# Mutations in a minibinder against the ribonuclease P protein component

The binder covers an arginine- and lysine-rich surface of the ribonuclease P protein component from Burkholderiaceae, spanning helices, strands and loops with some exposed nonpolar side chains. The 93-residue minibinder meets this surface with its first and third helices, a loop and a short terminal strand.

Target sequence: MSAVRSPAEGAVEPGANPSQTKAAFPKAARLLKTDEFSSVFRLRPWRRSAHFVIYGKPTGESARLGLVIGKKYAPRAVTRNLVKRLARDQFRLRRAEFAGYDLLLRQHTRFDKKALPSAASAPLAAMCAAEIRELLDRAVREIARRASKPASE

Starting design: NSEKEFAKKLLNVADGLLFAIEEEIEFLGEEAAELKKAYEKLKKKYEEYKEELKKIKEDDNEGYKKLQEKIQKLIKELKKELMGTDEDVEWEQ

Folding the sequences together gives this model.
Amino acid sequence: MSAVRSPAEGAVEPGANPSQTKAAFPKAARLLKTDEFSSVFRLRPWRRSAHFVIYGKPTGESARLGLVIGKKYAPRAVTRNLVKRLARDQFRLRRAEFAGYDLLLRQHTRFDKKALPSAASAPLAAMCAAEIRELLDRAVREIARRASKPASE
Amino acid sequence: NSEKEFAKKLLNVADGLLFAIEEEIEFLGEEAAELKKAYEKLKKKYEEYKEELKKIKEDDNEGYKKLQEKIQKLIKELKKELMGTDEDVEWEQ
Repeated sequence: MSAVRSPAEGAVEPGANPSQTKAAFPKAARLLKTDEFSSVFRLRPWRRSAHFVIYGKPTGESARLGLVIGKKYAPRAVTRNLVKRLARDQFRLRRAEFAGYDLLLRQHTRFDKKALPSAASAPLAAMCAAEIRELLDRAVREIARRASKPASE
Repeated sequence: NSEKEFAKKLLNVADGLLFAIEEEIEFLGEEAAELKKAYEKLKKKYEEYKEELKKIKEDDNEGYKKLQEKIQKLIKELKKELMGTDEDVEWEQ
């Protein structure tokens, strides 16, 4: 059996003595990356707003926020960065409220250029901040609901 | 066989993305026509790759690796349809 042990994702040991393992690390890294990505999207969304959707996954660990703000829905980098900053700022201030869960926020609809012509305008920022706040509020409620979960469901 | 198991994991990723696209189609209702067309094409590829996996001989590691590449391309297409990007999720703590 001429097994081929190609490093994946550039996790190759650069000439170092791999006293640990030679094949397990690259293969394990590939599997972990694949699993982390897929697990959130198998869940039903918790709540949708006009432009965003939020998911939650129980982990039993301190909370993380995942962000997906794609070029299809926000073509300009300045817009994507504005949305990400608003989400991160709100999440960091409230992180303890989401303990035990990973949250994912995804944009699902383009912003209306007619109503919001500037890529990073104050009206756009206010709208996004309001939607993000609402979604995080709903996530807190959903987490609280699950903490009192019914035995039959 | 580790290459077979990795191909199975990749199919699980594709399946999860297909599920999320189905949820998006349901949400969009009548506005989902283009997304539904893309979904049907990609679902067909997914089903073909699932069947291809069953036909690869247990010791054919190169066959599994070629299938992995096909599934990885399918995953990129699914990501573009669902998220508008093929980039990985950005996580913050």

All structures and outcomes here come from computation, and none reflects a measured affinity. Each candidate is made from the running best, initially the starting design, and compared with it.

## K79Q + M83R

With K79Q + M83R, the candidate is expected to be a much weaker binder. In the binder's third helix, Lys79 originally rests against target Phe37, and Met83 against target Phe37, Phe41 and Val68. The candidate has no reliable pose. A charged arginine probably suits this nonpolar patch poorly, although the mutations are not tested separately.

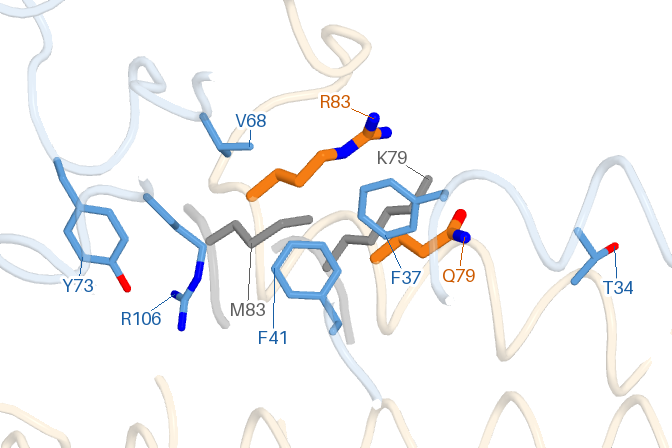
M83R and K79Q, with old side chains in gray, new ones in orange and target residues, including Phe37, Phe41 and Val68, in blue. These views use one predicted model apiece and draw its polar contacts as dashes; the text goes by what most predictions agree on, which may be fewer bonds.

## F27L + E92K

F27L + E92K is expected to give a much weaker binder. Beforehand, Phe27 in the binder's first helix touches target Arg48 and His108, while Glu92 in its strand forms salt bridges with target Arg88 and Arg92. The new complex cannot be modelled confidently. Lysine may be repelled by those arginines, but either mutation could contribute.

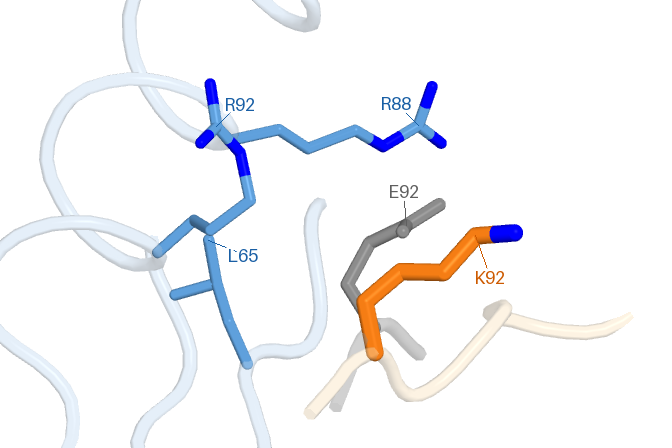
E92K beside target Leu65, Arg88 and Arg92.

## F6A

The F6A candidate is expected to bind about as well as the starting design, which stays the running best. Binder Phe6, in the first helix, lies against target Arg30 and Leu31, whereas alanine makes no lasting contact. Target Asp35 loses its salt bridge with binder Lys9 and gains contact with binder Val13. The ring appears dispensable.

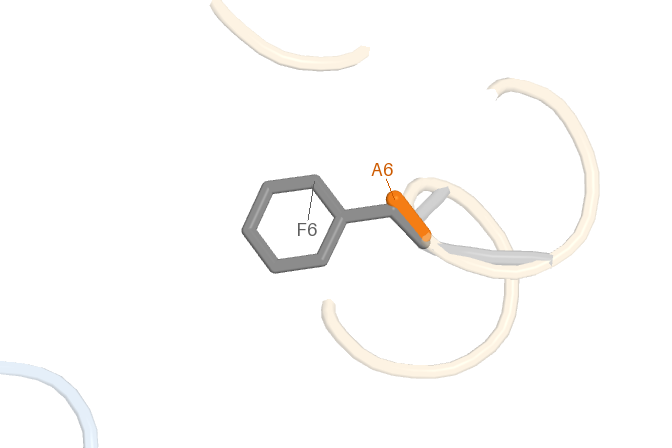
F6A, with the old binder laid onto the new pose.

## V89E

V89E leaves predicted binding about the same and is not kept. Val89 in the binder's loop touches target Phe37, Gly66, Val68 and Leu104, of which glutamate retains only Phe37. Gains elsewhere, including a salt bridge from binder Glu81 to target Lys72, may offset the lost packing.

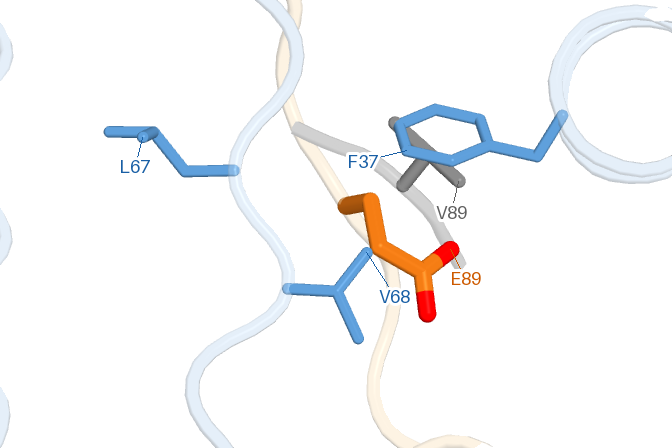
V89E near target Phe37, Leu67 and Val68, with the old binder laid onto the new pose.

## F6M + F27Y

F6M + F27Y is expected to make a stronger binder and becomes the running best. In the first helix, binder Met6 retains contact with target Leu31 but not Arg30, and binder Tyr27 with target Arg48 but not His108. Binder Leu10, Val13 and Trp91 gain packing against target Leu31, Asp35 and Phe37, respectively. A better overall fit is plausible, but neither mutation can be credited alone.

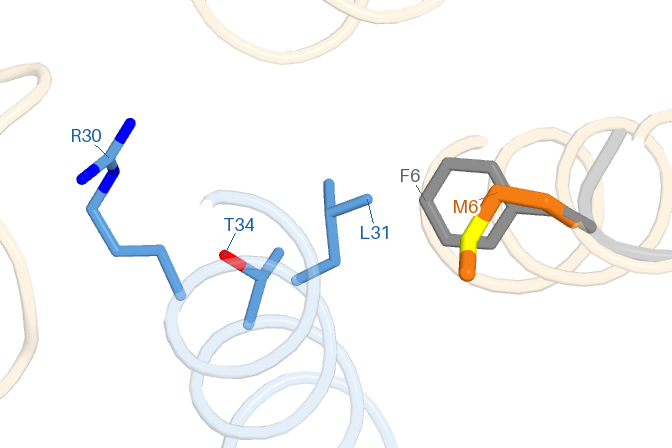
F6M beside target Arg30, Leu31 and Thr34.

## E92M

A weaker binder is expected from E92M. Methionine preserves the binder strand's backbone hydrogen bond with target Leu65 and packs against target Leu65, Leu67 and Arg88. The added packing apparently fails to replace glutamate's salt bridges with target Arg88 and Arg92.

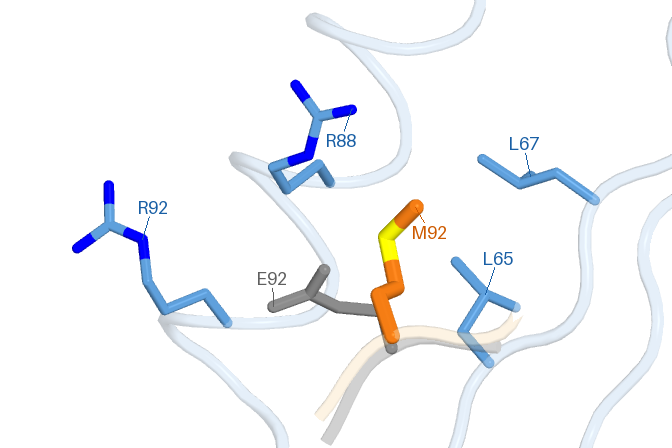
E92M among target Leu65, Leu67, Arg88 and Arg92.

## L10W

The L10W candidate is expected to be a weaker binder. Leucine and tryptophan at this first-helix position both touch target Leu31. Binder Trp91 loses contact with target Phe37, while other contacts form, including binder Asp88 with target Arg30. These mixed changes offer no clear explanation.

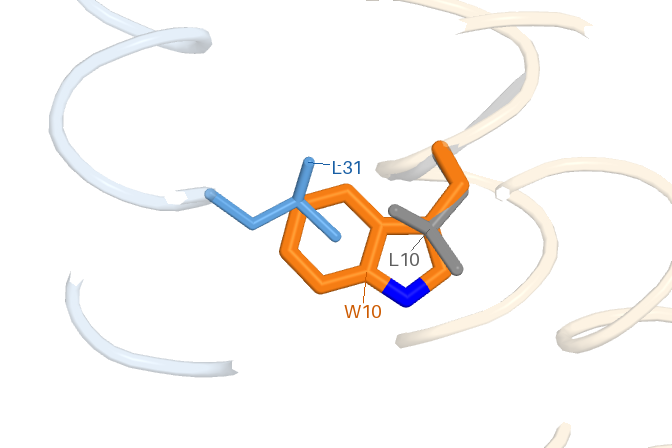
L10W next to target Leu31.

## W91Y + E92Y

Together, W91Y + E92Y are expected to produce a weaker binder. In the binder's strand, the smaller Tyr91 lacks tryptophan's contacts with target Phe37 and Leu104. Binder Tyr92 lies against target Arg88 and Phe91 but cannot form salt bridges, and binder Glu90 loses its own with target Lys84. Reduced packing and lost charge pairing may both matter.

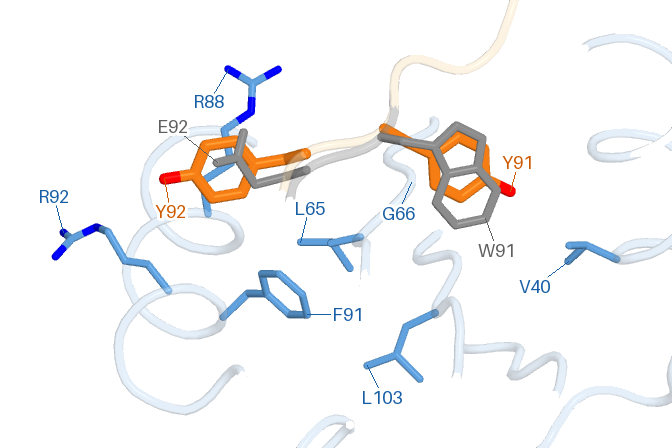
W91Y and E92Y with target residues including Leu65, Arg88, Phe91 and Arg92.

## G84S

G84S is expected to yield a much weaker binder. Binder Gly84, just after the third helix, forms backbone hydrogen bonds with target Lys71 and Lys72. With serine, no dependable pose emerges. Glycine can adopt backbone angles that other residues resist, and this loop may require them.

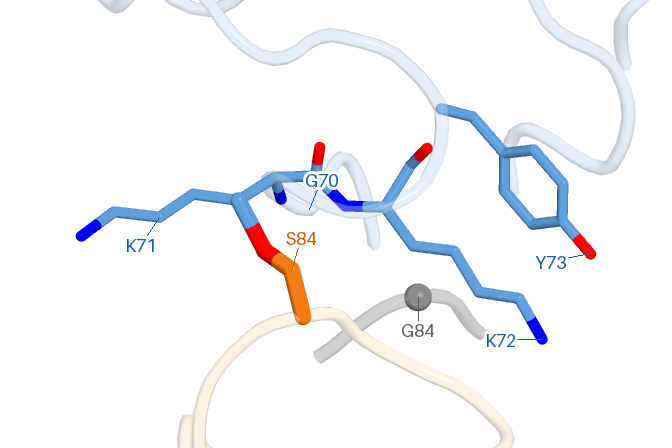
G84S beside target Gly70, Lys71, Lys72 and Tyr73.

## G84N + Q93N

For G84N + Q93N, the expectation is a much weaker binder. The mutations replace the same loop glycine and shorten the binder's terminal Gln93, which touches target Arg64. The resulting pose is too uncertain to interpret. Glycine loss is a plausible cause given G84S, although Q93N is not tested alone.

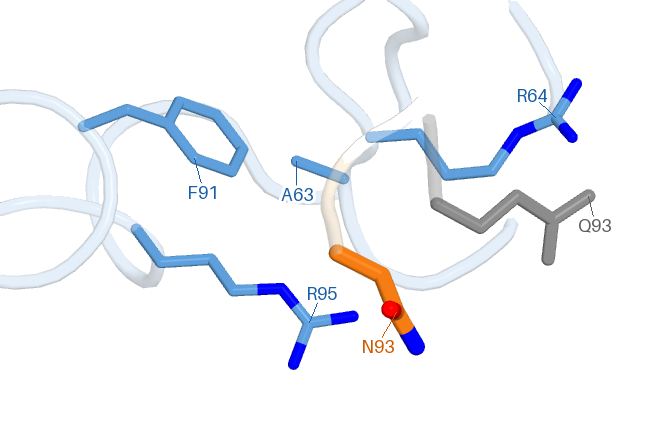
Q93N near target Ala63, Arg64, Phe91 and Arg95.

## E24W + E92I

The E24W + E92I candidate is expected to be a much weaker binder. In the running best, first-helix Glu24 pairs with target Arg48 and Arg106, and binder Glu92 with target Arg88 and Arg92. The candidate cannot be placed confidently, possibly because it lacks negative charge at both of these basic sites.

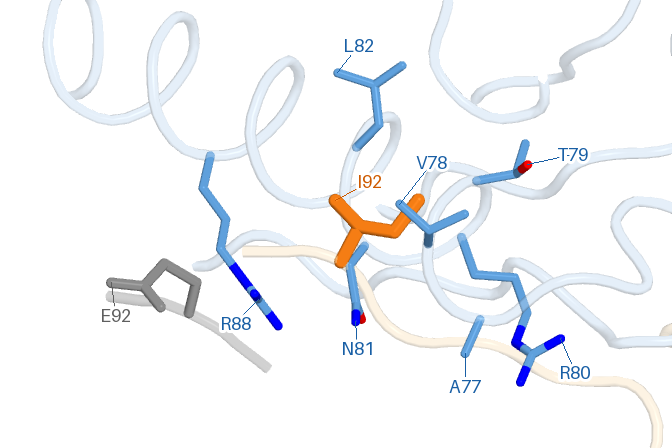
E92I, with the candidate laid onto the earlier design's pose, alongside target Ala77 through Leu82 and Arg88.

## E87L

With E87L, a weaker binder is expected. Glu87 in the binder's loop only grazes target Lys71, and leucine has no consistent partner. Binder Trp91 also loses contact with target Phe37. The local contacts explain little, though removing an acid could reduce attraction to this basic surface.

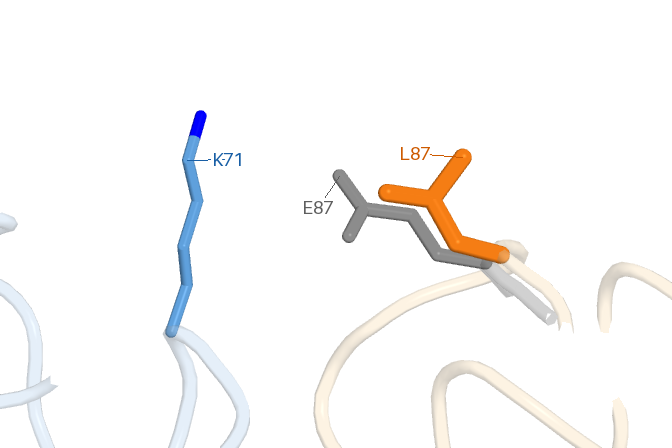
E87L near target Lys71.

## M83F + D88N

M83F + D88N is expected to give a weaker binder. Binder Phe83 keeps methionine's contacts with target Phe41 and Val68 but trades target Phe37 for Arg106, while neighboring binder Leu82 loses target Phe41. Binder loop residue 88 merely brushes target Thr34 in either form. The rigid ring may fit less well, or the lost charge may matter.

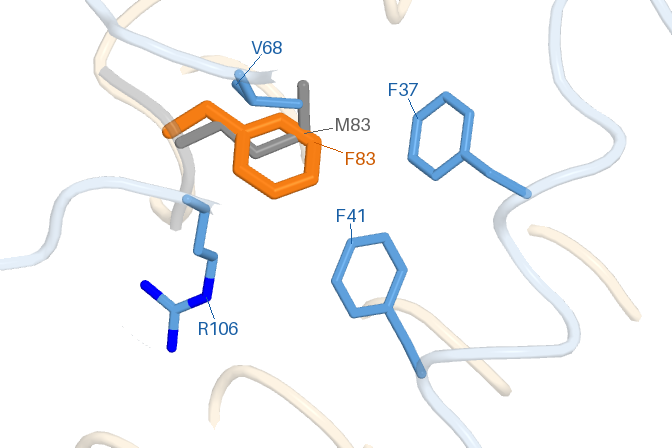
M83F among target Phe37, Phe41, Val68 and Arg106.

## G84Q

A much weaker binder is expected from G84Q. Where glycine bonds to the backbone of target Lys71 and Lys72, glutamine leaves the binder without a credible pose. Every replacement tried here behaves alike, suggesting that the loop needs glycine's flexibility or small size.

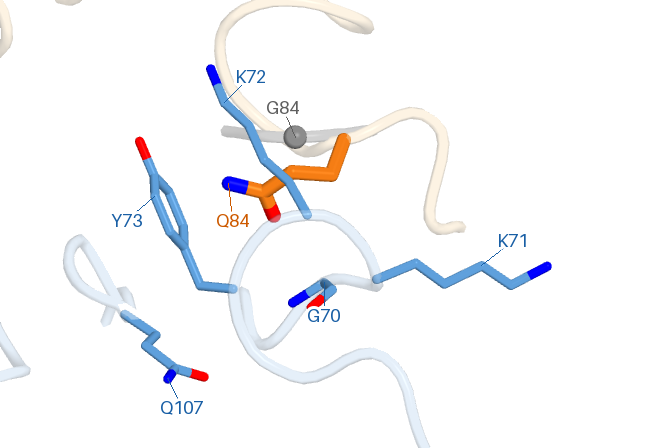
G84Q beside target Gly70 through Tyr73 and Gln107.

## E23Y

The E23Y candidate is expected to be a much stronger binder and becomes the running best. Glu23 in the binder's first helix scarcely reaches target Arg44, Pro45 and Arg48. Tyrosine lies against target Leu43, Arg44 and Pro45 and hydrogen bonds to the backbone of target Arg42. Binder Glu26 also gains a salt bridge with target Arg44, and binder Val13 a backbone hydrogen bond to target Ser38. Tyrosine probably suits this target loop because it combines a broad ring with a hydroxyl group.

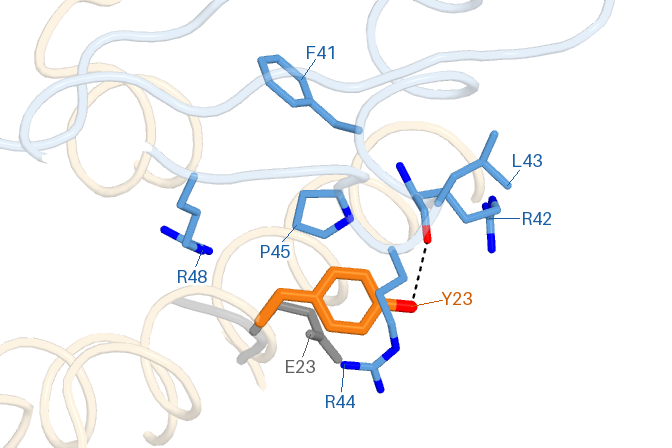
E23Y beside target Phe41 through Pro45 and Arg48.

## Y23D

Y23D is expected to make a much weaker binder. Aspartate forms salt bridges with target Arg44 and Arg48 and still touches target Pro45. However, it loses tyrosine's hydrogen bond to target Arg42 and its packing against target Leu43 and Arg44. Complementary charge seems a poor substitute for close fit here.

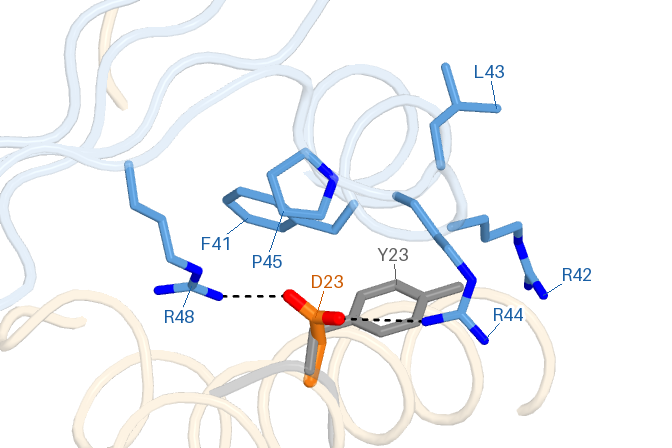
Y23D beside target Phe41 through Pro45 and Arg48.

## Y23Q

With Y23Q, the candidate is expected to be a much weaker binder. Glutamine hydrogen bonds to target Arg44 but reproduces neither tyrosine's packing nor its bond to the backbone of target Arg42. Binder Met6 and Lys9 also lose contact with target Leu31. Like glutamate and aspartate, glutamine appears to cover too little of the target loop.

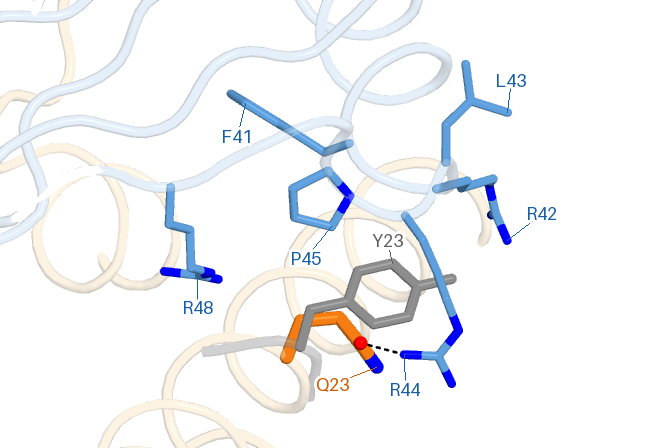
Y23Q beside target Phe41 through Pro45 and Arg48.

## A20G

A20G is expected to give a stronger binder and is carried forward. Ala20 in the binder's first helix packs against target Phe41, whereas glycine forms a backbone hydrogen bond with it. Binder Leu17 gains packing with target Phe37 and binder Tyr23 with target Arg42, although binder Leu82 stops packing against target Arg106. Glycine usually destabilizes helices, but removing the methyl group may let this helix sit closer.

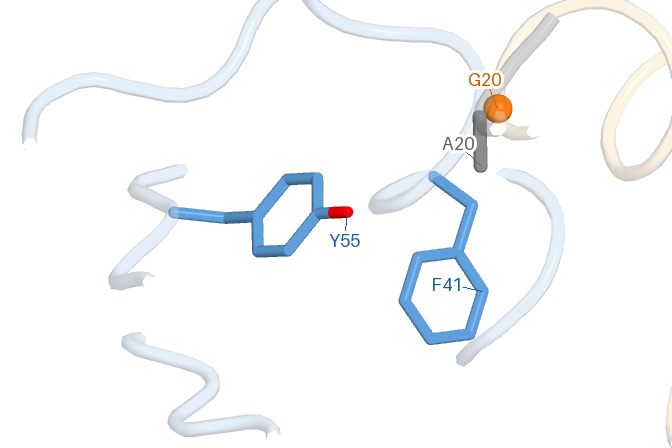
A20G near target Phe41 and Tyr55.

## F6M + A20G + E23Y + F27Y

The best design overall carries F6M + A20G + E23Y + F27Y. It is expected to be a much stronger binder than the starting design, and its interface is predicted with confidence.

Final sequence: NSEKEMAKKLLNVADGLLFGIEYEIEYLGEEAAELKKAYEKLKKKYEEYKEELKKIKEDDNEGYKKLQEKIQKLIKELKKELMGTDEDVEWEQ

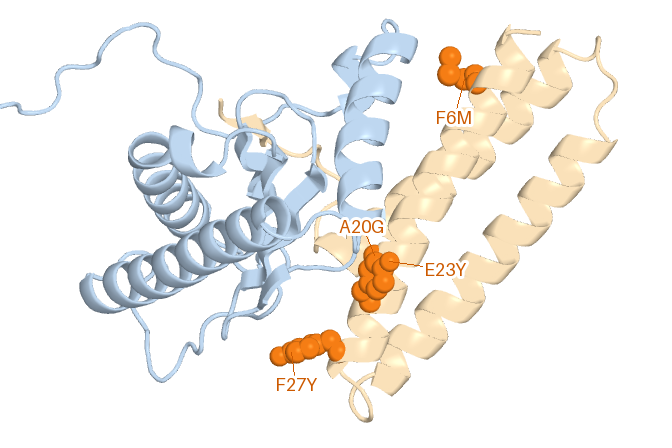
The final complex, with the target pale blue, the binder pale orange and side chains that differ from the start as orange spheres.

## What the target wants from a binder

On the binder's first helix, the predictions favor tyrosine at position 23, covering target Arg42 through Pro45, and glycine at position 20, against target Phe41. Binder Met6 and Tyr27 are favored as a pair. Nonpolar binder residues Leu17, Leu82, Met83 and Trp91 cover the patch around target Phe37 and Phe41, although none is tested alone.

The predictions also favor glycine at binder position 84, for backbone pairing with target Lys71 and Lys72, and glutamate at position 92, opposite target Arg88 and Arg92. Binder Asp15, Glu24, Glu26 and Glu90 supply further modelled salt bridges, while positions 6 and 89 tolerate the substitutions tried. The predictions disfavor adding a side chain at binder position 84, removing the acid at 87 or 92, introducing tryptophan at 10, and replacing Tyr23 with a smaller polar residue, even one that forms salt bridges.